The target is a TraR/DksA family transcriptional regulator from Gammaproteobacteria, possibly one domain of the full protein. The site spans a helical surface and the loops near its C-terminus.

Target sequence: MVDRLDKLLTLKEELSARIAKINTELHNRRTSGKFSEQVVDRQNDDVLLNLKSEAEQELEQINHALTKIENSVYGICEKCHGKISSERLDAIPFAANCRNCFE

The binder is a nanobody, which starts as: QVQLVESGGGSVQAGGSLRLSCAASGTTIESYNWGWFRQAPGKEREGVAALPLALLKRYYADSVKGRFTVSLDNAKNTVYLQMNSLKPEDTALYYCAAQPAVRLRVILATDYDYWGQGTQVTVSA

Predicted starting complex, target first:
Amino acid sequence: MVDRLDKLLTLKEELSARIAKINTELHNRRTSGKFSEQVVDRQNDDVLLNLKSEAEQELEQINHALTKIENSVYGICEKCHGKISSERLDAIPFAANCRNCFE
Amino acid sequence: QVQLVESGGGSVQAGGSLRLSCAASGTTIESYNWGWFRQAPGKEREGVAALPLALLKRYYADSVKGRFTVSLDNAKNTVYLQMNSLKPEDTALYYCAAQPAVRLRVILATDYDYWGQGTQVTVSA
């Protein structure tokens, strides 16, 4: 439990830093001002926005797992209410469902 | 040290089926997301199917959706790609790949750390 809490907090810090870096890059690109750079910037902005959205979704999974720890339901599958295996939680500390609930 | 070995490639007529296997060693299925990629001559490598274990949802490229199915066998430490209703445009070198299971983005080849050597699939008109 404590080792997985530490993993979750480390992942949270890494994702928060990644989102901050993406936000800085998006801000820097908007100051270009030139038409040909604006066309390239919009294409790159779409990539950065998708990466940001993915990182935010990951962060939501981690915060959800931290809330489960607070509510004493960490490691319980949200679909079948069985235990999530120790091996799965070691690999994916924010896993919300057990392997039996695939799809 | 993760090692991936693909098998099951070959030649088939259009409309046929093949099942690719990816045997993993040096790790367990639980530690990684598994992806299938393909590369046709003169084209860039593209994601075909993925097994992101964090969300327990399968990903498929639009071009193969409904025809291909990715699955796994924990006991054999093997990932499968069932390919049905094959078309000549499916002809390519197919690769199995792995990335850390915590990742939610599974379609970009550059995000994958471990790769097999590939298995050839050829579909005749």

Numbering runs sequentially along each chain rather than by an antibody scheme. On the target, the helical part of the site includes E54, Q57, E58, E87 and R88, while the loops supply hydrophobic I92, F94 and F102 along with charged R99 and E103. All structures and outcomes here come from computation, not from experiment. Each variant is made from the best design so far, the incumbent, and compared with it.

The first variant carries R58A in CDR2, and its predicted binding trails that of the starting design. The mutation trades a long, positively charged side chain for a methyl group. Neither version can be placed reliably on the target, so I can't tie the loss to any contact.

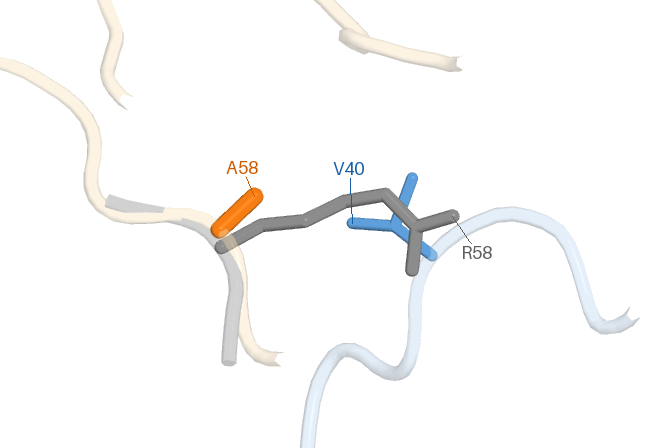
R58A near target V40, with the old binder laid onto the new pose, the old side chain gray, the new one orange and the target blue. These views use one predicted model apiece and draw its polar contacts as dashes; some don't hold up in repeat predictions, and the text doesn't count them.

E30Y in CDR1 with L56R in CDR2 is predicted to render the binder less potent. The pair removes a negative charge and adds a positive one where a hydrophobic side chain stood. The binding mode stays uncertain, and the two effects can't be separated.

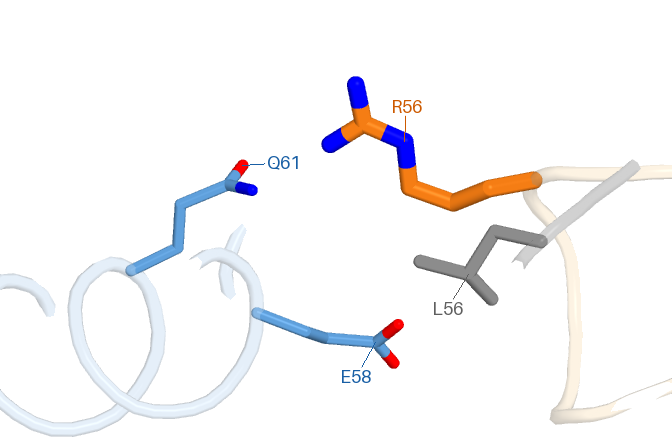
L56R near target E58 and Q61, with the old binder laid onto the new pose.

For R103K in CDR3, the computed call is no real difference. Lysine keeps the charge and much of the reach of arginine, but the complex remains poorly defined, and the starting design stays the incumbent.

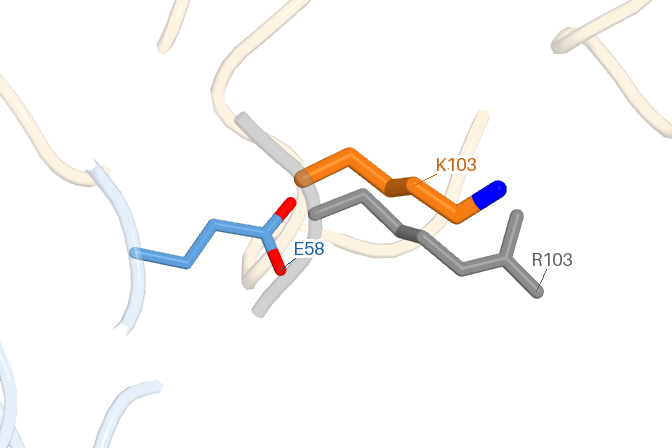
R103K beside target E58.

Carrying L56N in CDR2 and V102I in CDR3, the binder is impaired in modelled binding. One mutation makes a greasy side chain polar, and the other adds a little bulk. Without a trustworthy pose, there are no contacts to say which matters.

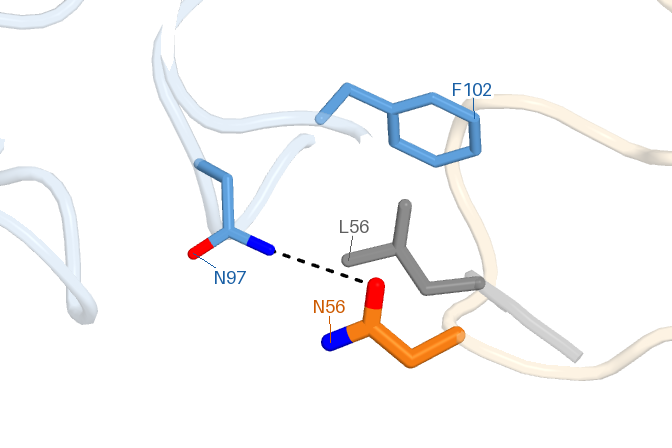
L56N near target N97 and F102, with the old binder superposed on the new pose.

Predicted binding by the variant with S31D in CDR1 and L56I in CDR2 falls short of the incumbent's. Aspartate adds a negative charge, while isoleucine moves the side chain's branch closer to the backbone. The docking is again too uncertain to supply a reason.

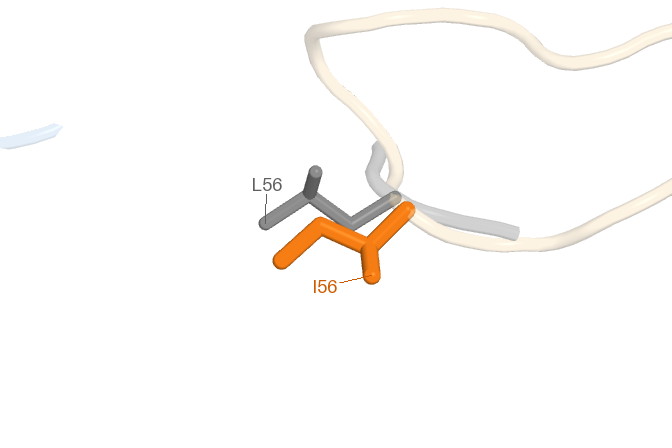
L56I, with the old binder laid onto the new pose and no target residue close enough to draw.

A101S in CDR3 is expected to make the binder more potent, and it is carried forward. The nanobody now takes up a well-defined position, with its S101 resting against target I92. Serine adds only a hydroxyl, and no hydrogen bond to the target appears for it, so an effect on the loop's shape is possible but unproven.

The rest of the interface now becomes readable. Binder E30 forms salt bridges with target R88 and R99, and binder L56 nestles among the target's C-terminal residues. In CDR3, L104 lies against target Q57, E58 and F94, and R105 pairs with target E54.

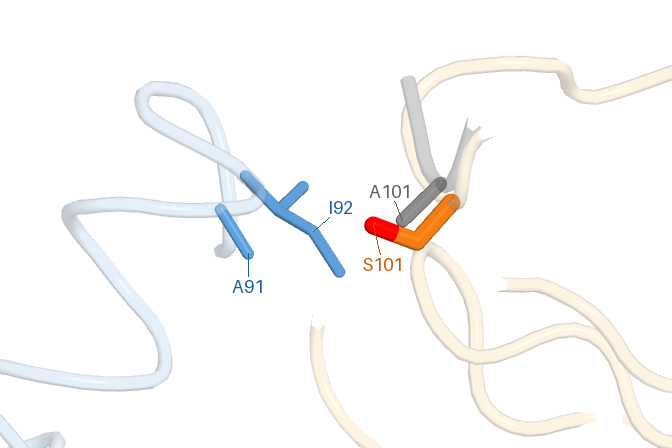
A101S beside target A91 and I92.

For L51Q with L53Q, both in CDR2, the computed call is worse. In the incumbent, binder L51 has no consistent contact with the target, while L53 makes a backbone hydrogen bond to target R88. With both leucines turned into polar amides, the pose is no longer dependable. A backbone bond doesn't itself require leucine, so the cause may be indirect, perhaps a change in how CDR2 sits.

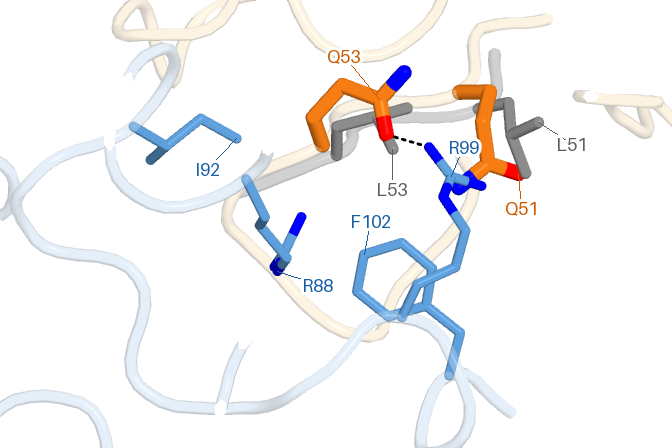
L51Q and L53Q with target R88, I92, R99 and F102.

With L56W in CDR2 and S101Y in CDR3, the binder is severely impaired in predicted binding. Its L56 had fitted against target R88, N97, R99 and F102, with a main-chain hydrogen bond to the backbone of target E103, and its S101 had sat against target I92. No reliable pose survives. Large aromatic rings plausibly overcrowd one or both spots.

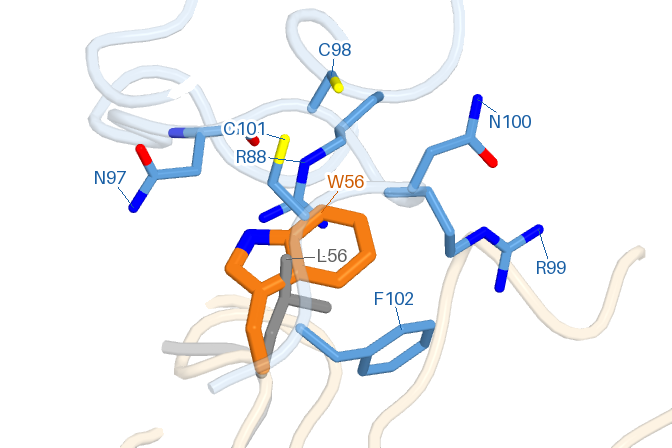
L56W laid onto the earlier pose, among target residues including R88, N97, R99 and F102.

Modelled binding by the CDR3 variant with R103Q and L104F lags far behind the incumbent's. Binder R103 only grazed target E58, whereas L104 lay against target Q57, E58 and F94, and the variant has no settled placement. A rigid ring may fit poorly where leucine did, and losing a positive charge beside an acidic helix could also hurt.

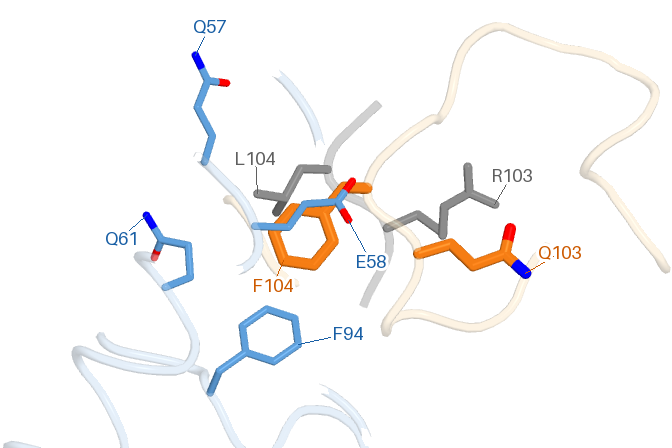
R103Q and L104F with target Q57, E58, Q61 and F94.

L51Q on its own is predicted to leave the binder less potent. The leucine had no lasting target contact, and the glutamine just brushes target F102. That marginal touch doesn't explain the decline, and the A101S design remains the incumbent.

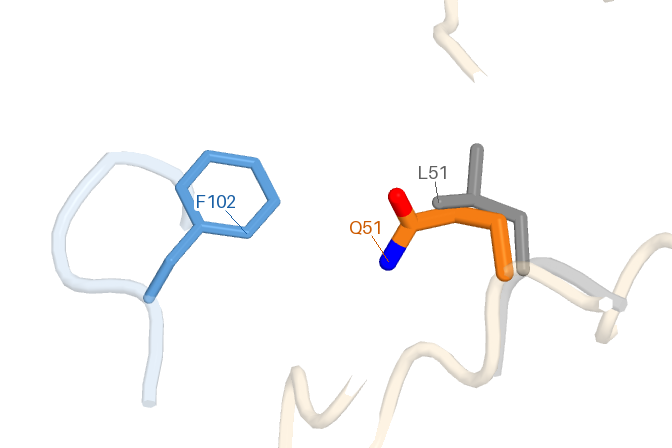
L51Q beside target F102.

For L56F in CDR2 with R105M in CDR3, the computed call is far worse. Binder R105 had leaned on target E54 and formed a salt bridge with it, which neutral methionine cannot do. Phenylalanine meanwhile puts a flat ring where leucine fitted among target R88, N97, R99 and F102. The pose becomes uncertain, and either mutation could be responsible.

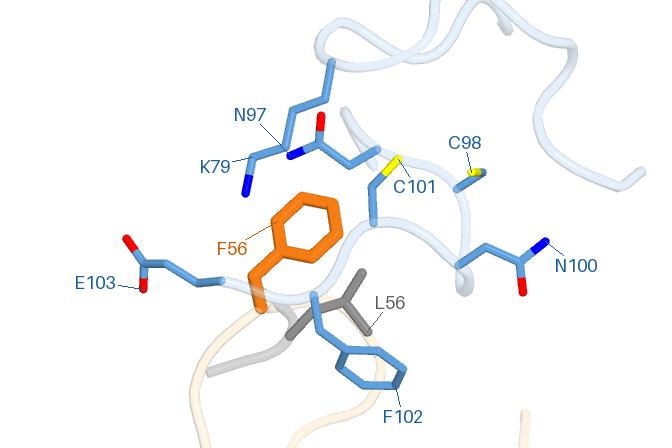
L56F laid onto the earlier pose, near target residues including N97, C98, F102 and E103.

Carrying L53Q alone, the binder is weaker than the incumbent in predicted binding. The glutamine keeps the backbone hydrogen bond to target R88 and adds a hydrogen bond to target R99. Elsewhere, however, binder K57 loses its contact with target E103, and binder N74 loses its hydrogen bond to target R99. The new bond apparently fails to repay those losses, which is a good reason to look beyond the mutated residue.

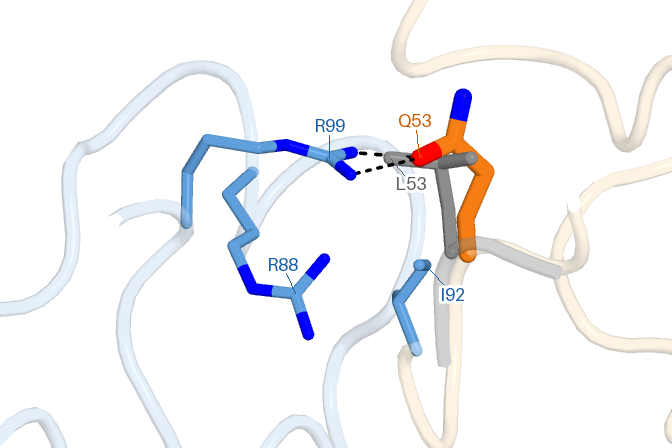
L53Q with target R88, I92 and R99.

Predicted binding by the E30Y variant falls far below the incumbent's. This CDR1 glutamate had sat against target E87, R88 and R99, forming salt bridges with the arginines. Tyrosine is bulkier and uncharged, and with it the nanobody has no clear docking position. As a single mutation, this is cleaner evidence that the basic patch favors a carboxylate.

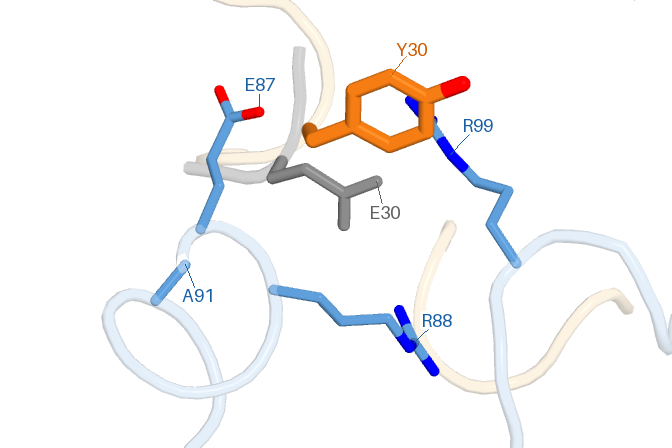
E30Y laid onto the earlier pose, with target E87, R88, A91 and R99.

S31A in CDR1 with L104K in CDR3 is expected to render the binder far less potent. Binder S31 hardly reached target A91, while L104 was seated against target Q57, E58 and F94, and the variant can't be placed with confidence. Lysine might look attractive near a glutamate, but burying its charge beside a phenylalanine would be costly. I suspect L104K, though the pair doesn't isolate it.

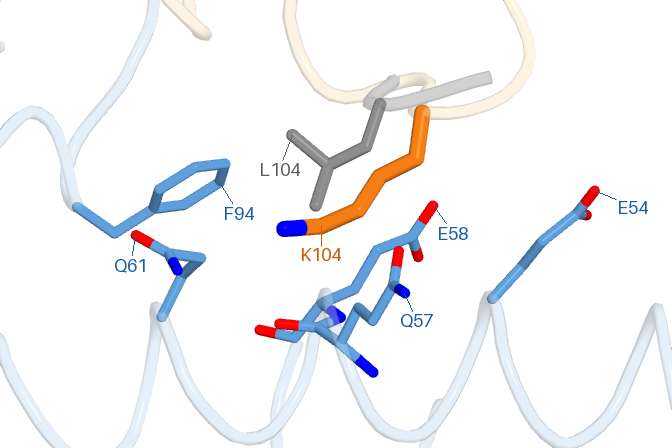
L104K laid onto the earlier pose, with target E54, Q57, E58, Q61 and F94.

For E30W, the computed call is far worse. Like tyrosine, tryptophan cannot replace the salt bridges to target R88 and R99, and the pose again loses definition. Aromatic rings can stack on arginine, but neither ring tried here seems to make up for the charge. Their bulk may contribute too.

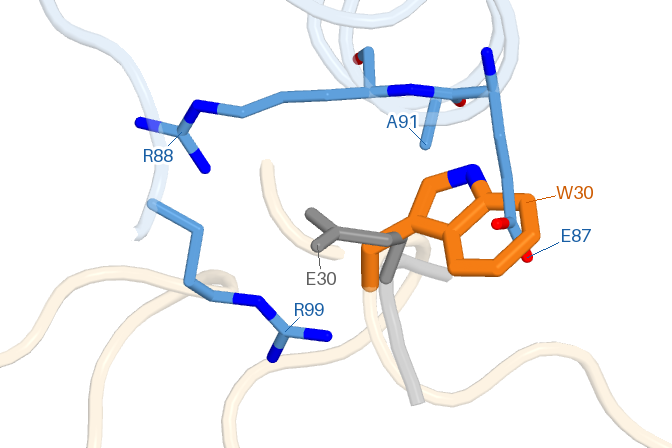
E30W laid onto the earlier pose, with target E87, R88, A91 and R99.

Carrying L51Q in CDR2 and Q99R in CDR3, the binder is improved in predicted binding and becomes the incumbent with both mutations. Binder Q99 had no stable partner on the target, but the arginine forms a salt bridge with target E54. Binder R103 also gains salt bridges to target E54 and E58, at the price of approaching the like-charged target R18.

Binder Q51 again only skims target F102. Since L51Q alone did worse on the same background, the gain points to Q99R, probably through better charge matching with the acidic helix. Whether Q99R would do as well without L51Q is untested.

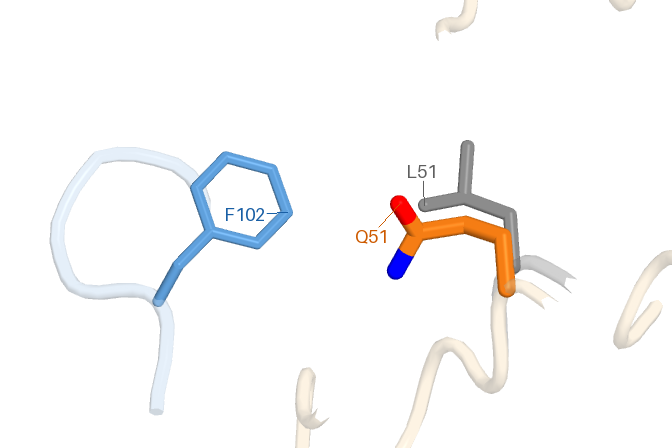
L51Q in the variant that also carries Q99R, beside target F102.

Modelled binding by the L53K variant trails the new incumbent's by a wide margin. Binder L53 had made its backbone hydrogen bond to target R88 and rested against target R99, and with lysine there is no dependable pose. Repulsion is the likely reason, since the mutation brings a positive charge up to those arginines.

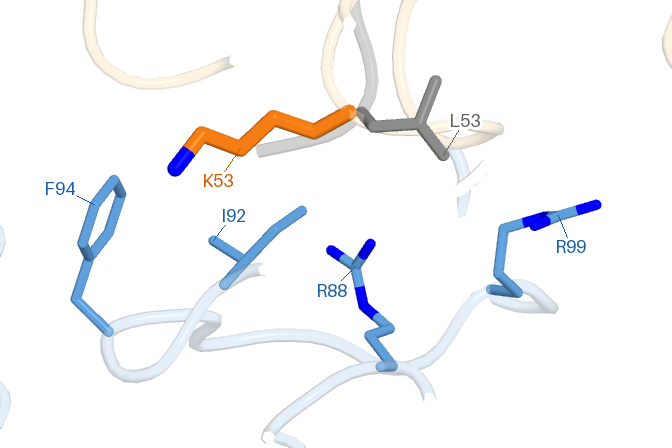
L53K laid onto the earlier pose, with target R88, I92, F94 and R99.

S31A in CDR1 with L53Q in CDR2 is predicted to make the binder more potent, and both are kept. Binder A31 grazes target A91 much as serine did. Binder Q53 retains the backbone hydrogen bond to target R88 and hydrogen bonds to target R99, where leucine had simply rested against it. Elsewhere, binder R103 settles against target E58, while target R99 loses its packing with binder E30 and L56 and its hydrogen bond with binder N74.

L53Q alone was unfavorable on the earlier incumbent, so the difference could come from S31A, from the L51Q and Q99R background, or from both. The contacts don't settle it.

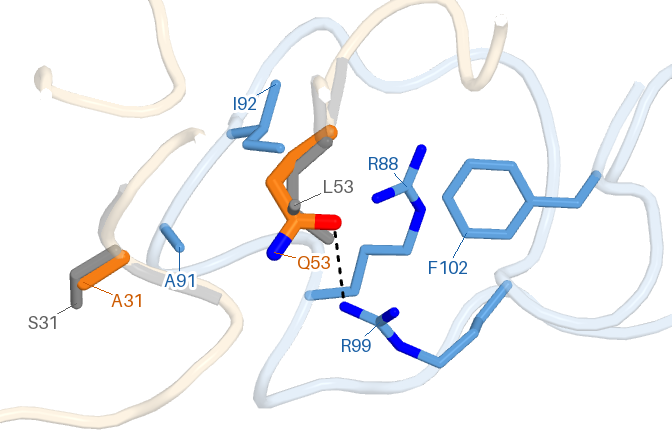
S31A and L53Q with target R88, A91, I92, R99 and F102.

That variant is the best overall, carrying S31A, L51Q, L53Q, Q99R and A101S. Its predicted binding is far better than the starting design's, and its interface is modelled with confidence.

Final sequence: QVQLVESGGGSVQAGGSLRLSCAASGTTIEAYNWGWFRQAPGKEREGVAAQPQALLKRYYADSVKGRFTVSLDNAKNTVYLQMNSLKPEDTALYYCAARPSVRLRVILATDYDYWGQGTQVTVSA

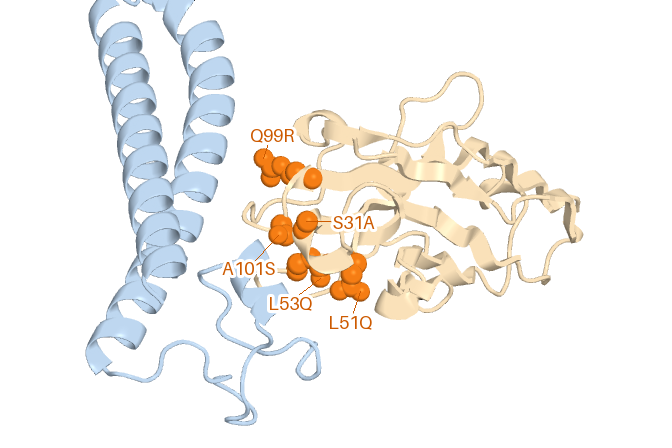
The whole final complex, with the target pale blue, the binder pale orange and the side chains that differ from the start as orange spheres.

What the predictions favor against this target is a binder that matches two oppositely charged patches and covers the hydrophobic loop residues. The acidic helix suits arginines in CDR3: binder R99, R103 and R105 all pair with target E54, and R103 also pairs with target E58. The basic patch of target R88 and R99 suits glutamate at binder position 30, with an uncharged residue at 53, glutamine in the final context. Binder R58 adds a salt bridge to target E103.

For packing, the predictions favor modest side chains. Binder A54 and V102 cover target F94, serine at binder 101 meets target I92, and binder Q51 lies against target F102. Leucine at binder 56 fits against target R88, N97 and F102, and leucine at 104 lies along target Q57 and E58.

The clearest things to avoid in the binder are aromatic rings at 30 and lysine at 53. Replacing L56 or L104, putting tyrosine at 101, or removing the charge at 103 or 105 also looks unfavorable, though that evidence comes only from paired mutations. Glutamine at 51 or 53 is predicted to hurt when introduced alone, so treat those two as parts of this particular combination.